Nanobody substitutions against a VOC domain-containing protein

The starting design is a nanobody that sits against helices and an adjoining loop of its target, a VOC domain-containing protein from the Nitrospinae/Tectomicrobia group. All structures and binding effects here are computed, not measured.

Target sequence: MDFSFDHVHLICRDVKGMAEFFERVFGGERILDDPDFHGAPNIVVRVGAAKVFCRGVRPNEKPGPSCGGSVMGLDHFSFTVEDTREAAEFVRARGARFIREPGPSGLGGRWTAYIQAPEEVRIELSQRTI

Starting nanobody: QVQLQESGGGLVQPGGSLRLSCSASGSLSNINAMGWYRQALGKQRELVANILSTGSTYYIDSVKGRFTISRDNAKNMVYLQMNSLKPEDTAVYFCNALIRIGSYGSKFTEYWGQGTQVTVSS

Predicted complex (target, then binder):
Amino acid sequence: MDFSFDHVHLICRDVKGMAEFFERVFGGERILDDPDFHGAPNIVVRVGAAKVFCRGVRPNEKPGPSCGGSVMGLDHFSFTVEDTREAAEFVRARGARFIREPGPSGLGGRWTAYIQAPEEVRIELSQRTI
Amino acid sequence: QVQLQESGGGLVQPGGSLRLSCSASGSLSNINAMGWYRQALGKQRELVANILSTGSTYYIDSVKGRFTISRDNAKNMVYLQMNSLKPEDTAVYFCNALIRIGSYGSKFTEYWGQGTQVTVSS
């Protein structure tokens, strides 16, 4: 039995804006645009091998509030890059704002950076080591 | 290989308008985005406006409501309509294309035009 990571699922107030952020900043490819995914819109953007679901709030949902700091549970997610400093300049040129600039503070001394996405979502860029 | 050629720059008074054009030629498949960047004297190049292959547009705050990016796919042209120009819009404007390469990876090649000067002065 083999498992593979499929996607990150984001509940968004601004579904279009979130999807466009991944398309603009990361060069993501919109692979699905469903206006009614069980009662709310869903746009799926592919970034390399990963998928990001940008979904609206469904009629009977009460999602917890967004938090601007560290949270219990899922705190952030990460994209692997070959060169973190080069990737940081790529996303900066496309309007990304940094929570933390590139530096060698990642696991095993790998270079990482942290990017502020819309709606308090935090994204790490992490240097490939394997 | 992609080649980009800008035109439409010049000298204009504050409040005036200019329309920049960018002609693209070469291997134009797999364009992810095209856009306009500018570089003022002594400053770093900055994004001004961007248009994705999906048609979605983006503008930096300082130009929203004044600038409009558009694309004519039949002519392989990208335009930047610049209205209500201000002295702070003075810069060299560059056309940019981001081309996706490879089938499943997020690998890209960027192409740049040579730039066109826009000068806004009284």

Numbering is sequential along each chain, not by an antibody scheme. Asn32 of CDR1 and Arg100 of CDR3 hydrogen-bond to the backbone of target Gly27. In CDR2, Leu52, Ser56 and Tyr58 meet target Glu23, Glu20 and Arg24, respectively. Framework Tyr37 and Leu47, with CDR3's Leu98 and Glu110, cover the target helix bearing Phe90, Ala93 and Arg94, while binder Phe108 spans target Gly27 and Phe90. Each variant is built on and compared with the template, the best design so far.

1. What does phenylalanine in place of Ile31 do in CDR1? Result: The variant scores above the starting design and becomes the template. Neither side chain holds a steady contact with the target, so the contacts do not explain the gain.

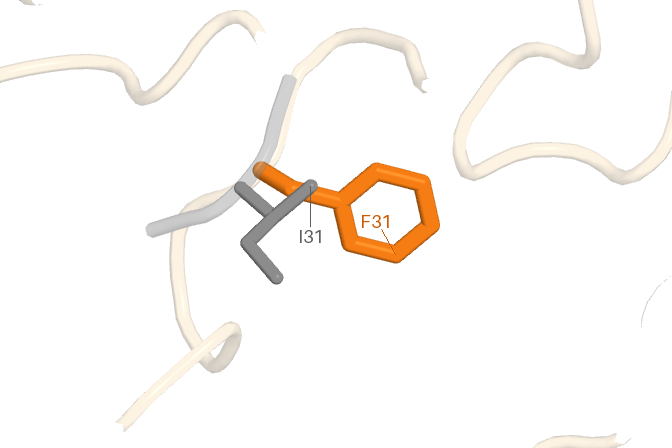
Phenylalanine in place of Ile31, with the old side chain gray and the new orange; target residues, blue in close-ups, are too distant to appear here. These views use one predicted model apiece and draw its polar contacts as dashes; only those that persist from model to model count as bonds in the text.

2. How does tyrosine in place of Phe108 fare in CDR3? Result: It is predicted to diminish binding. Tyrosine stays against target Gly27 and adds hydrogen bonds to the backbone of target Phe26 and Gly27, but gives up target Phe90. The new bonds may not repay the cost of taking a hydroxyl out of water.

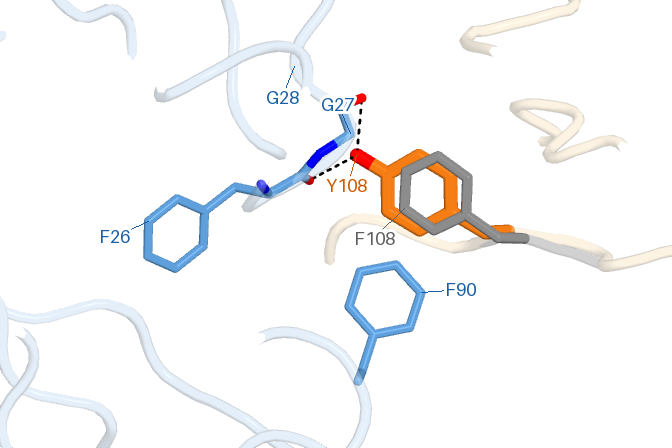
Tyrosine in place of Phe108, with target Phe26, Gly27 and Phe90.

3. What follows from aspartate in place of Leu52 in CDR2? Result: This variant is expected to be a far weaker binder. Leucine rests against target Glu23 and Arg24, whereas the variant has no reliable modelled pose. A carboxylate probably both removes nonpolar packing and repels the target glutamate.

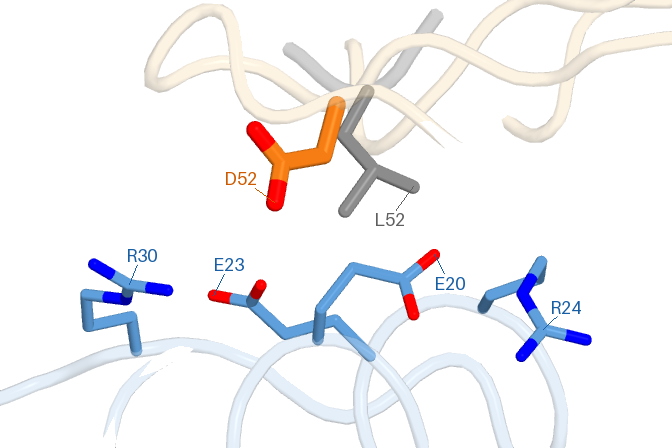
Aspartate in place of Leu52, with target Glu20, Glu23 and Arg24.

4. What happens with proline in place of Asn32 in CDR1? Result: The variant scores far below the template. Asparagine lies against target Gly27, and with proline the nanobody cannot be placed with confidence. Proline cannot donate a hydrogen bond and restricts the backbone, which may distort CDR1.

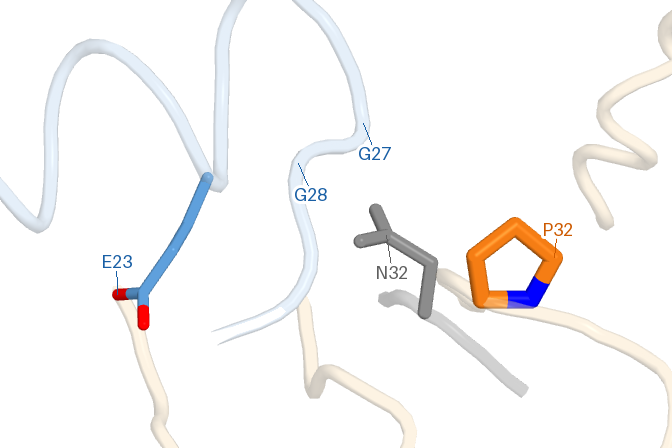
Proline in place of Asn32, with target Glu23, Gly27 and Gly28.

5. How does glutamate in place of Asn50, in CDR2, compare? Result: It is predicted to diminish binding sharply. Asparagine contacts target Arg24, which could in principle pair with an acid, yet no dependable pose emerges. The site may be too enclosed to accept a charge.

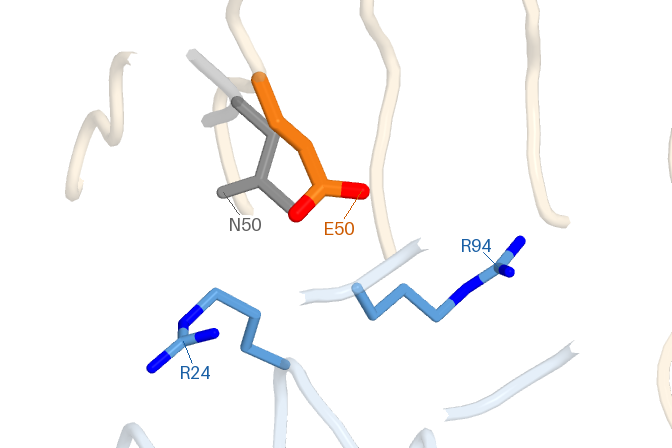
Glutamate in place of Asn50, with target Arg24 and Arg94.

6. What comes of combining leucine in place of Phe31, glutamate in place of Ser56 and glutamate in place of Arg100? Result: A much weaker binder is expected. In the template, Phe31 has no steady partner, Ser56 hydrogen-bonds to target Glu20, and Arg100 bonds to the backbone of target Gly27 and Gly28 beside Glu29. The variant's placement is uncertain. New acids facing target acids suggest repulsion, although no single substitution can be blamed.

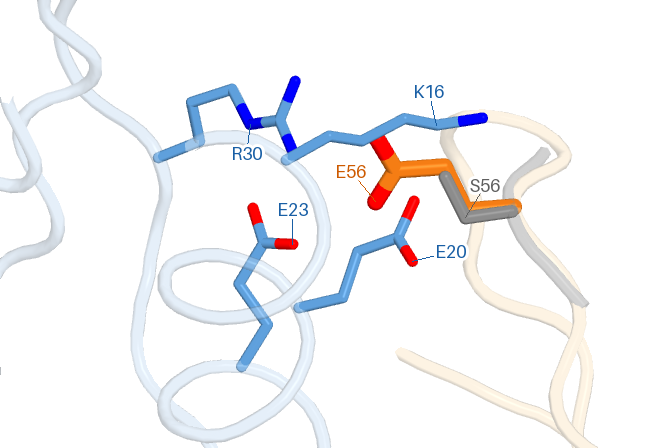
Glutamate in place of Ser56, overlaid on the earlier design's pose, with target Lys16, Glu20 and Glu23.

7. What is the effect of asparagine in place of Leu98 in CDR3? Result: The variant scores far below the template. Leucine nestles against target Phe90 and Arg94; asparagine yields no trustworthy pose. A polar amide is probably a poor match for an aromatic ring and arginine's hydrocarbon stem.

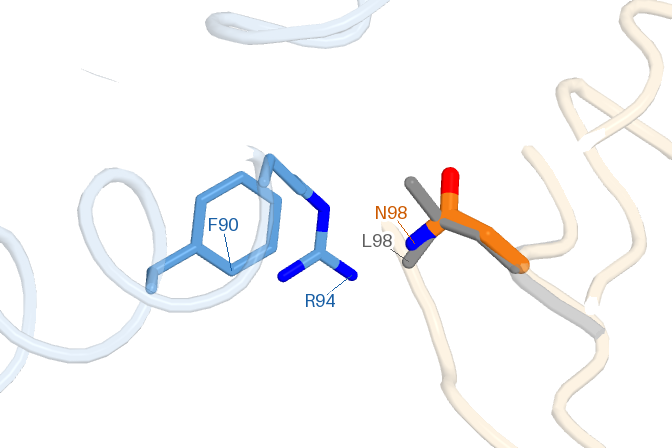
Asparagine in place of Leu98, with target Phe90 and Arg94.

8. What happens with histidine in place of Asn32? Result: It is predicted to boost binding and is carried forward. Histidine keeps the contact with target Gly27 and adds a hydrogen bond to the backbone of target Glu23. That appears to outweigh losses at binder Arg100, which no longer bonds to target Gly28 or leans on target Glu29.

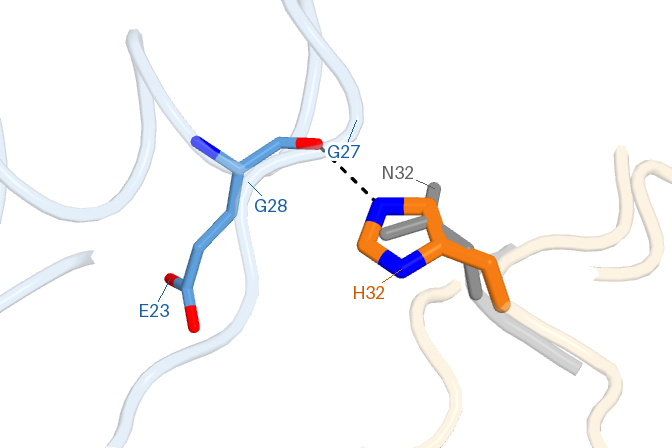
Histidine in place of Asn32, with target Glu23, Gly27 and Gly28.

9. How does alanine in place of Ser106 fare in CDR3? Result: The variant is expected to be a weaker binder. Serine hydrogen-bonds to the backbone of target Gly48, in a loop, while alanine only grazes that residue. Loss of the hydroxyl is the likely cause.

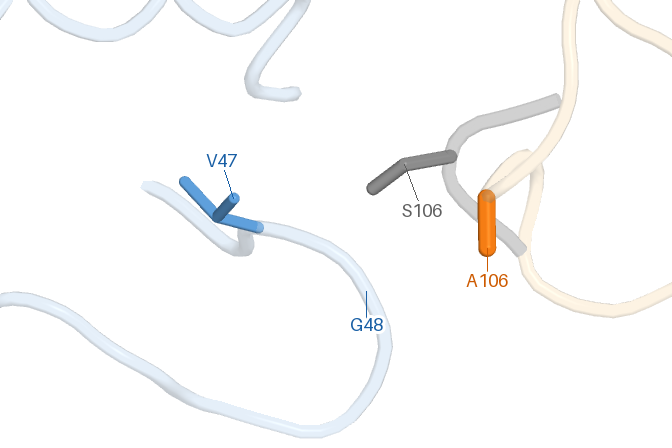
Alanine in place of Ser106, with target Val47 and Gly48.

10. What does arginine in place of Asn50 do? Result: It scores far below the template. Asparagine now only brushes target Arg24, and the variant lacks a convincing pose. Crowding or repulsion by target Arg24 and Arg94 is plausible, and the earlier glutamate result suggests that neither charge suits this position.

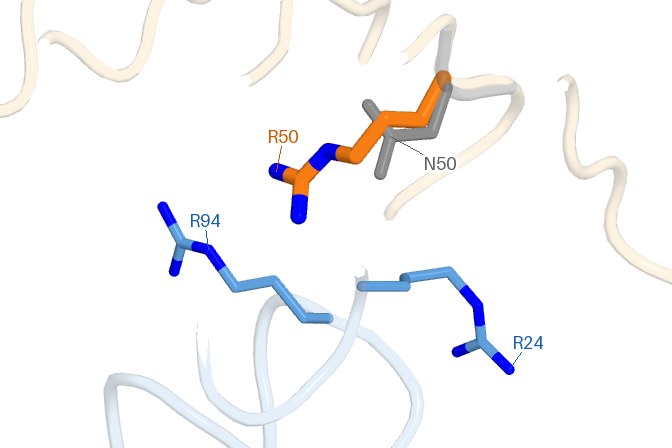
Arginine in place of Asn50, overlaid on the earlier design's pose, with target Arg24 and Arg94.

11. What about glutamate in place of Arg100 on its own? Result: This substitution is predicted to diminish binding greatly. Arginine hydrogen-bonds to the backbone of target Gly27; with glutamate, no reliable complex is modelled. A carboxylate cannot donate to a backbone carbonyl and may repel target Glu29. This could account for variant 6, though its other substitutions remain untested alone.

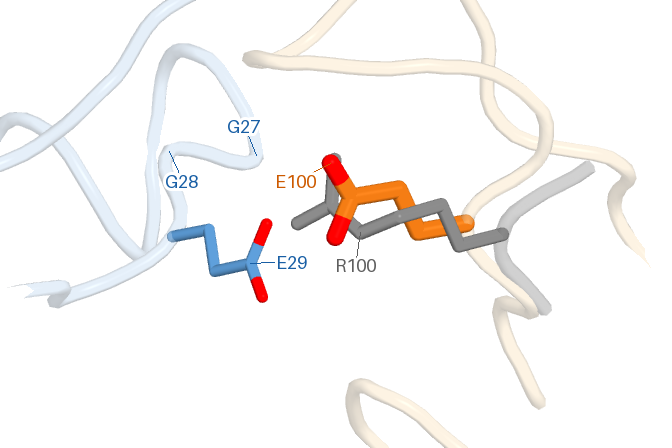
Glutamate in place of Arg100, overlaid on the earlier design's pose, with target Gly27, Gly28 and Glu29.

12. What comes of combining glutamine in place of Tyr58, arginine in place of Tyr104 and leucine in place of Phe108? Result: The variant is expected to be a stronger binder, and all three enter the template. Gln58 stays against target Arg24 and adds a hydrogen bond to the backbone of target Glu20. In CDR3, Arg104 loses tyrosine's faint contact with target Arg46 and Gly48, and Leu108 keeps target Gly27 but not Phe90. Elsewhere, binder Tyr37 moves its hydrogen bond from target Ala93 to Arg94, binder Leu47 shifts from target Arg94 to Arg24, and binder Ser56 loses its bond to target Glu20. The interface seems to resettle, and no one substitution can take the credit.

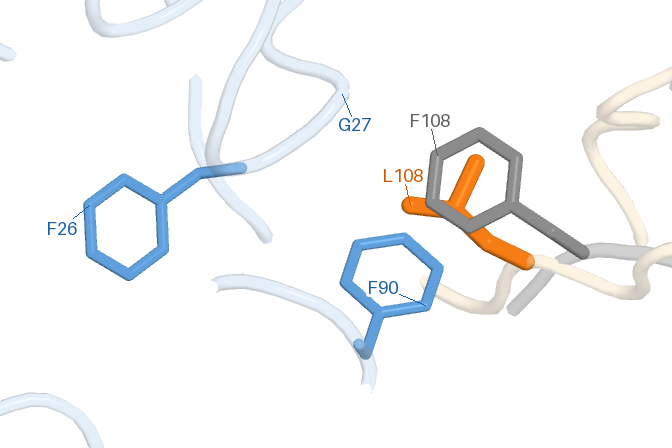
Leucine in place of Phe108, with target Phe26, Gly27 and Phe90.

13. How does glutamine in place of Asn50 compare? Result: It scores about level with the template, which keeps asparagine. Both amides just skim target Arg24, although binder Gln58 loses its contact with that residue in the variant. Since similarly sized glutamate scores so poorly, neutrality seems to matter more than exact length.

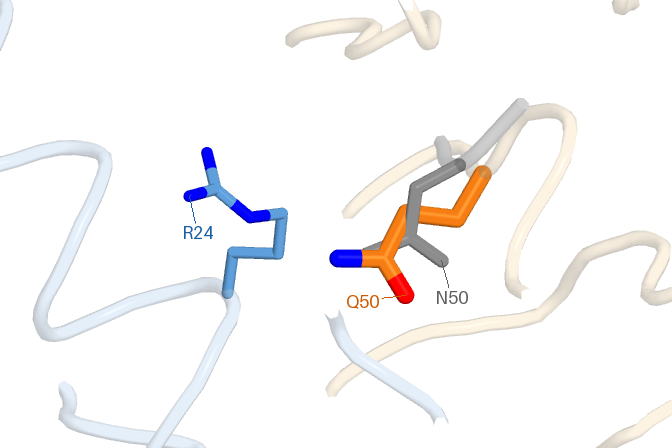
Glutamine in place of Asn50, with target Arg24.

14. What follows from isoleucine in place of His32? Result: It is predicted to diminish binding severely. Histidine touches target Glu23 and Gly27 and bonds to the former's backbone, while isoleucine leaves the pose in doubt. Its branched hydrocarbon cannot make that bond and may fit poorly.

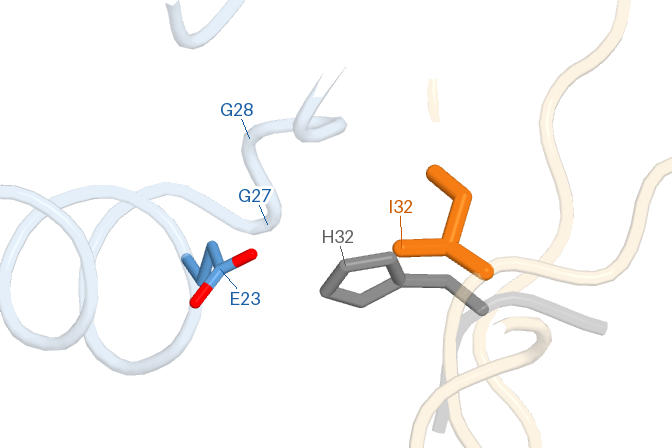
Isoleucine in place of His32, with target Glu23, Gly27 and Gly28.

15. What is the joint effect of serine in place of His32 and, in CDR3, aspartate in place of Asn96 and glutamate in place of Arg104? Result: The variant scores far below the template and cannot be positioned reliably. Beforehand, His32 bonds to target Glu23, Asn96 lightly touches target Arg94, and Arg104 has no steady partner. Losing histidine is a plausible cause, but the effects are not separated.

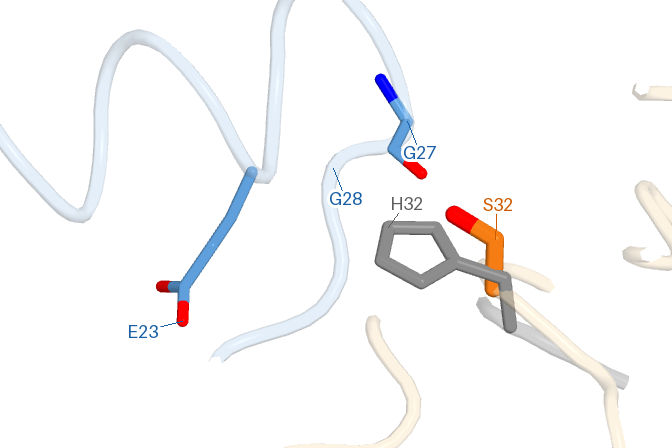
Serine in place of His32, with target Glu23, Gly27 and Gly28.

16. How does threonine in place of His32 fare? Result: A far weaker binder is expected. Threonine still meets target Gly27 but loses both the packing and the backbone hydrogen bond at target Glu23. Polarity alone seems insufficient, and histidine's reach and flat shape probably matter.

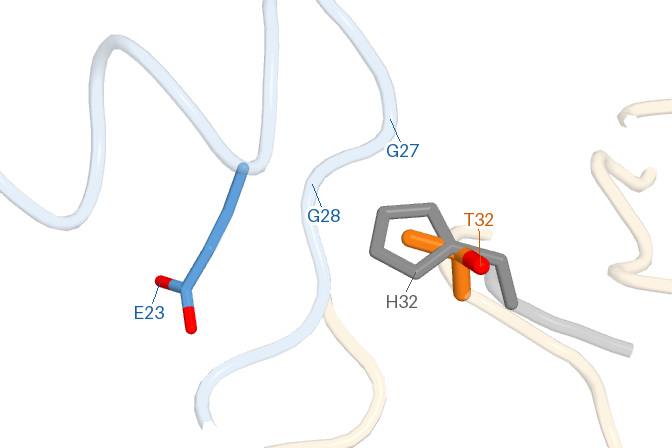
Threonine in place of His32, with target Glu23, Gly27 and Gly28.

17. What does asparagine in place of Glu110 do in CDR3? Result: It is predicted to diminish binding greatly. Contact with target Phe90 persists, but the salt bridge to target Arg94 becomes an ordinary hydrogen bond, and binder His32 no longer rests against target Glu23. A shorter, neutral amide apparently cannot stand in for the charged partner.

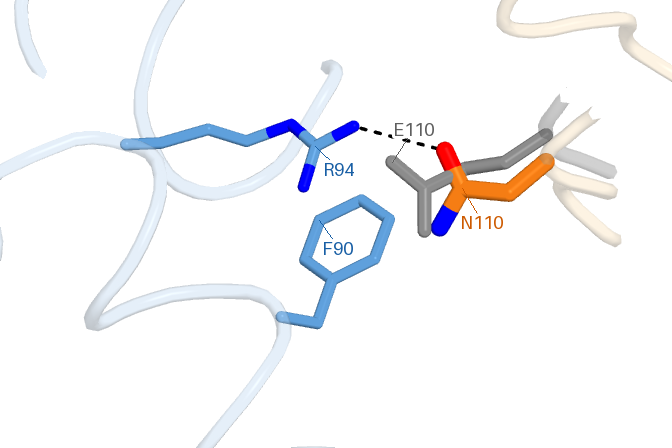
Asparagine in place of Glu110, with target Phe90 and Arg94.

The best design overall is variant 12, which carries Phe31, His32, Gln58, Arg104 and Leu108. It scores far above the starting design, and its interface is predicted with moderate confidence.

Final nanobody: QVQLQESGGGLVQPGGSLRLSCSASGSLSNFHAMGWYRQALGKQRELVANILSTGSTQYIDSVKGRFTISRDNAKNMVYLQMNSLKPEDTAVYFCNALIRIGSRGSKLTEYWGQGTQVTVSS

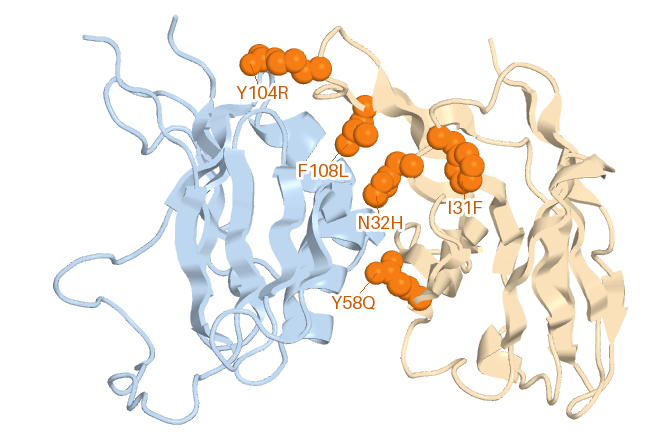
The final complex, with the target pale blue, the binder pale orange and side chains that differ from the start as orange spheres.

The predictions favor a binder that hydrogen-bonds to this target's exposed backbone: histidine at position 32 for target Glu23, arginine at 100 for target Gly27 and Gly28, and serine at 106 by target Gly48, although that serine only packs there in the final model. On the helices, they favor leucine at 52 against target Glu23, leucine at 98 against target Phe90, and glutamate at 110 paired with target Arg94. Binder position 50 suits a neutral amide. Binder Phe31 helps for no evident reason, while Gln58, Arg104 and Leu108 are supported only as a set. In the binder, the predictions argue against either charge at 50, acids at 52 or 100, asparagine at 98 or 110, tyrosine at 108, and proline or β-branched residues at 32.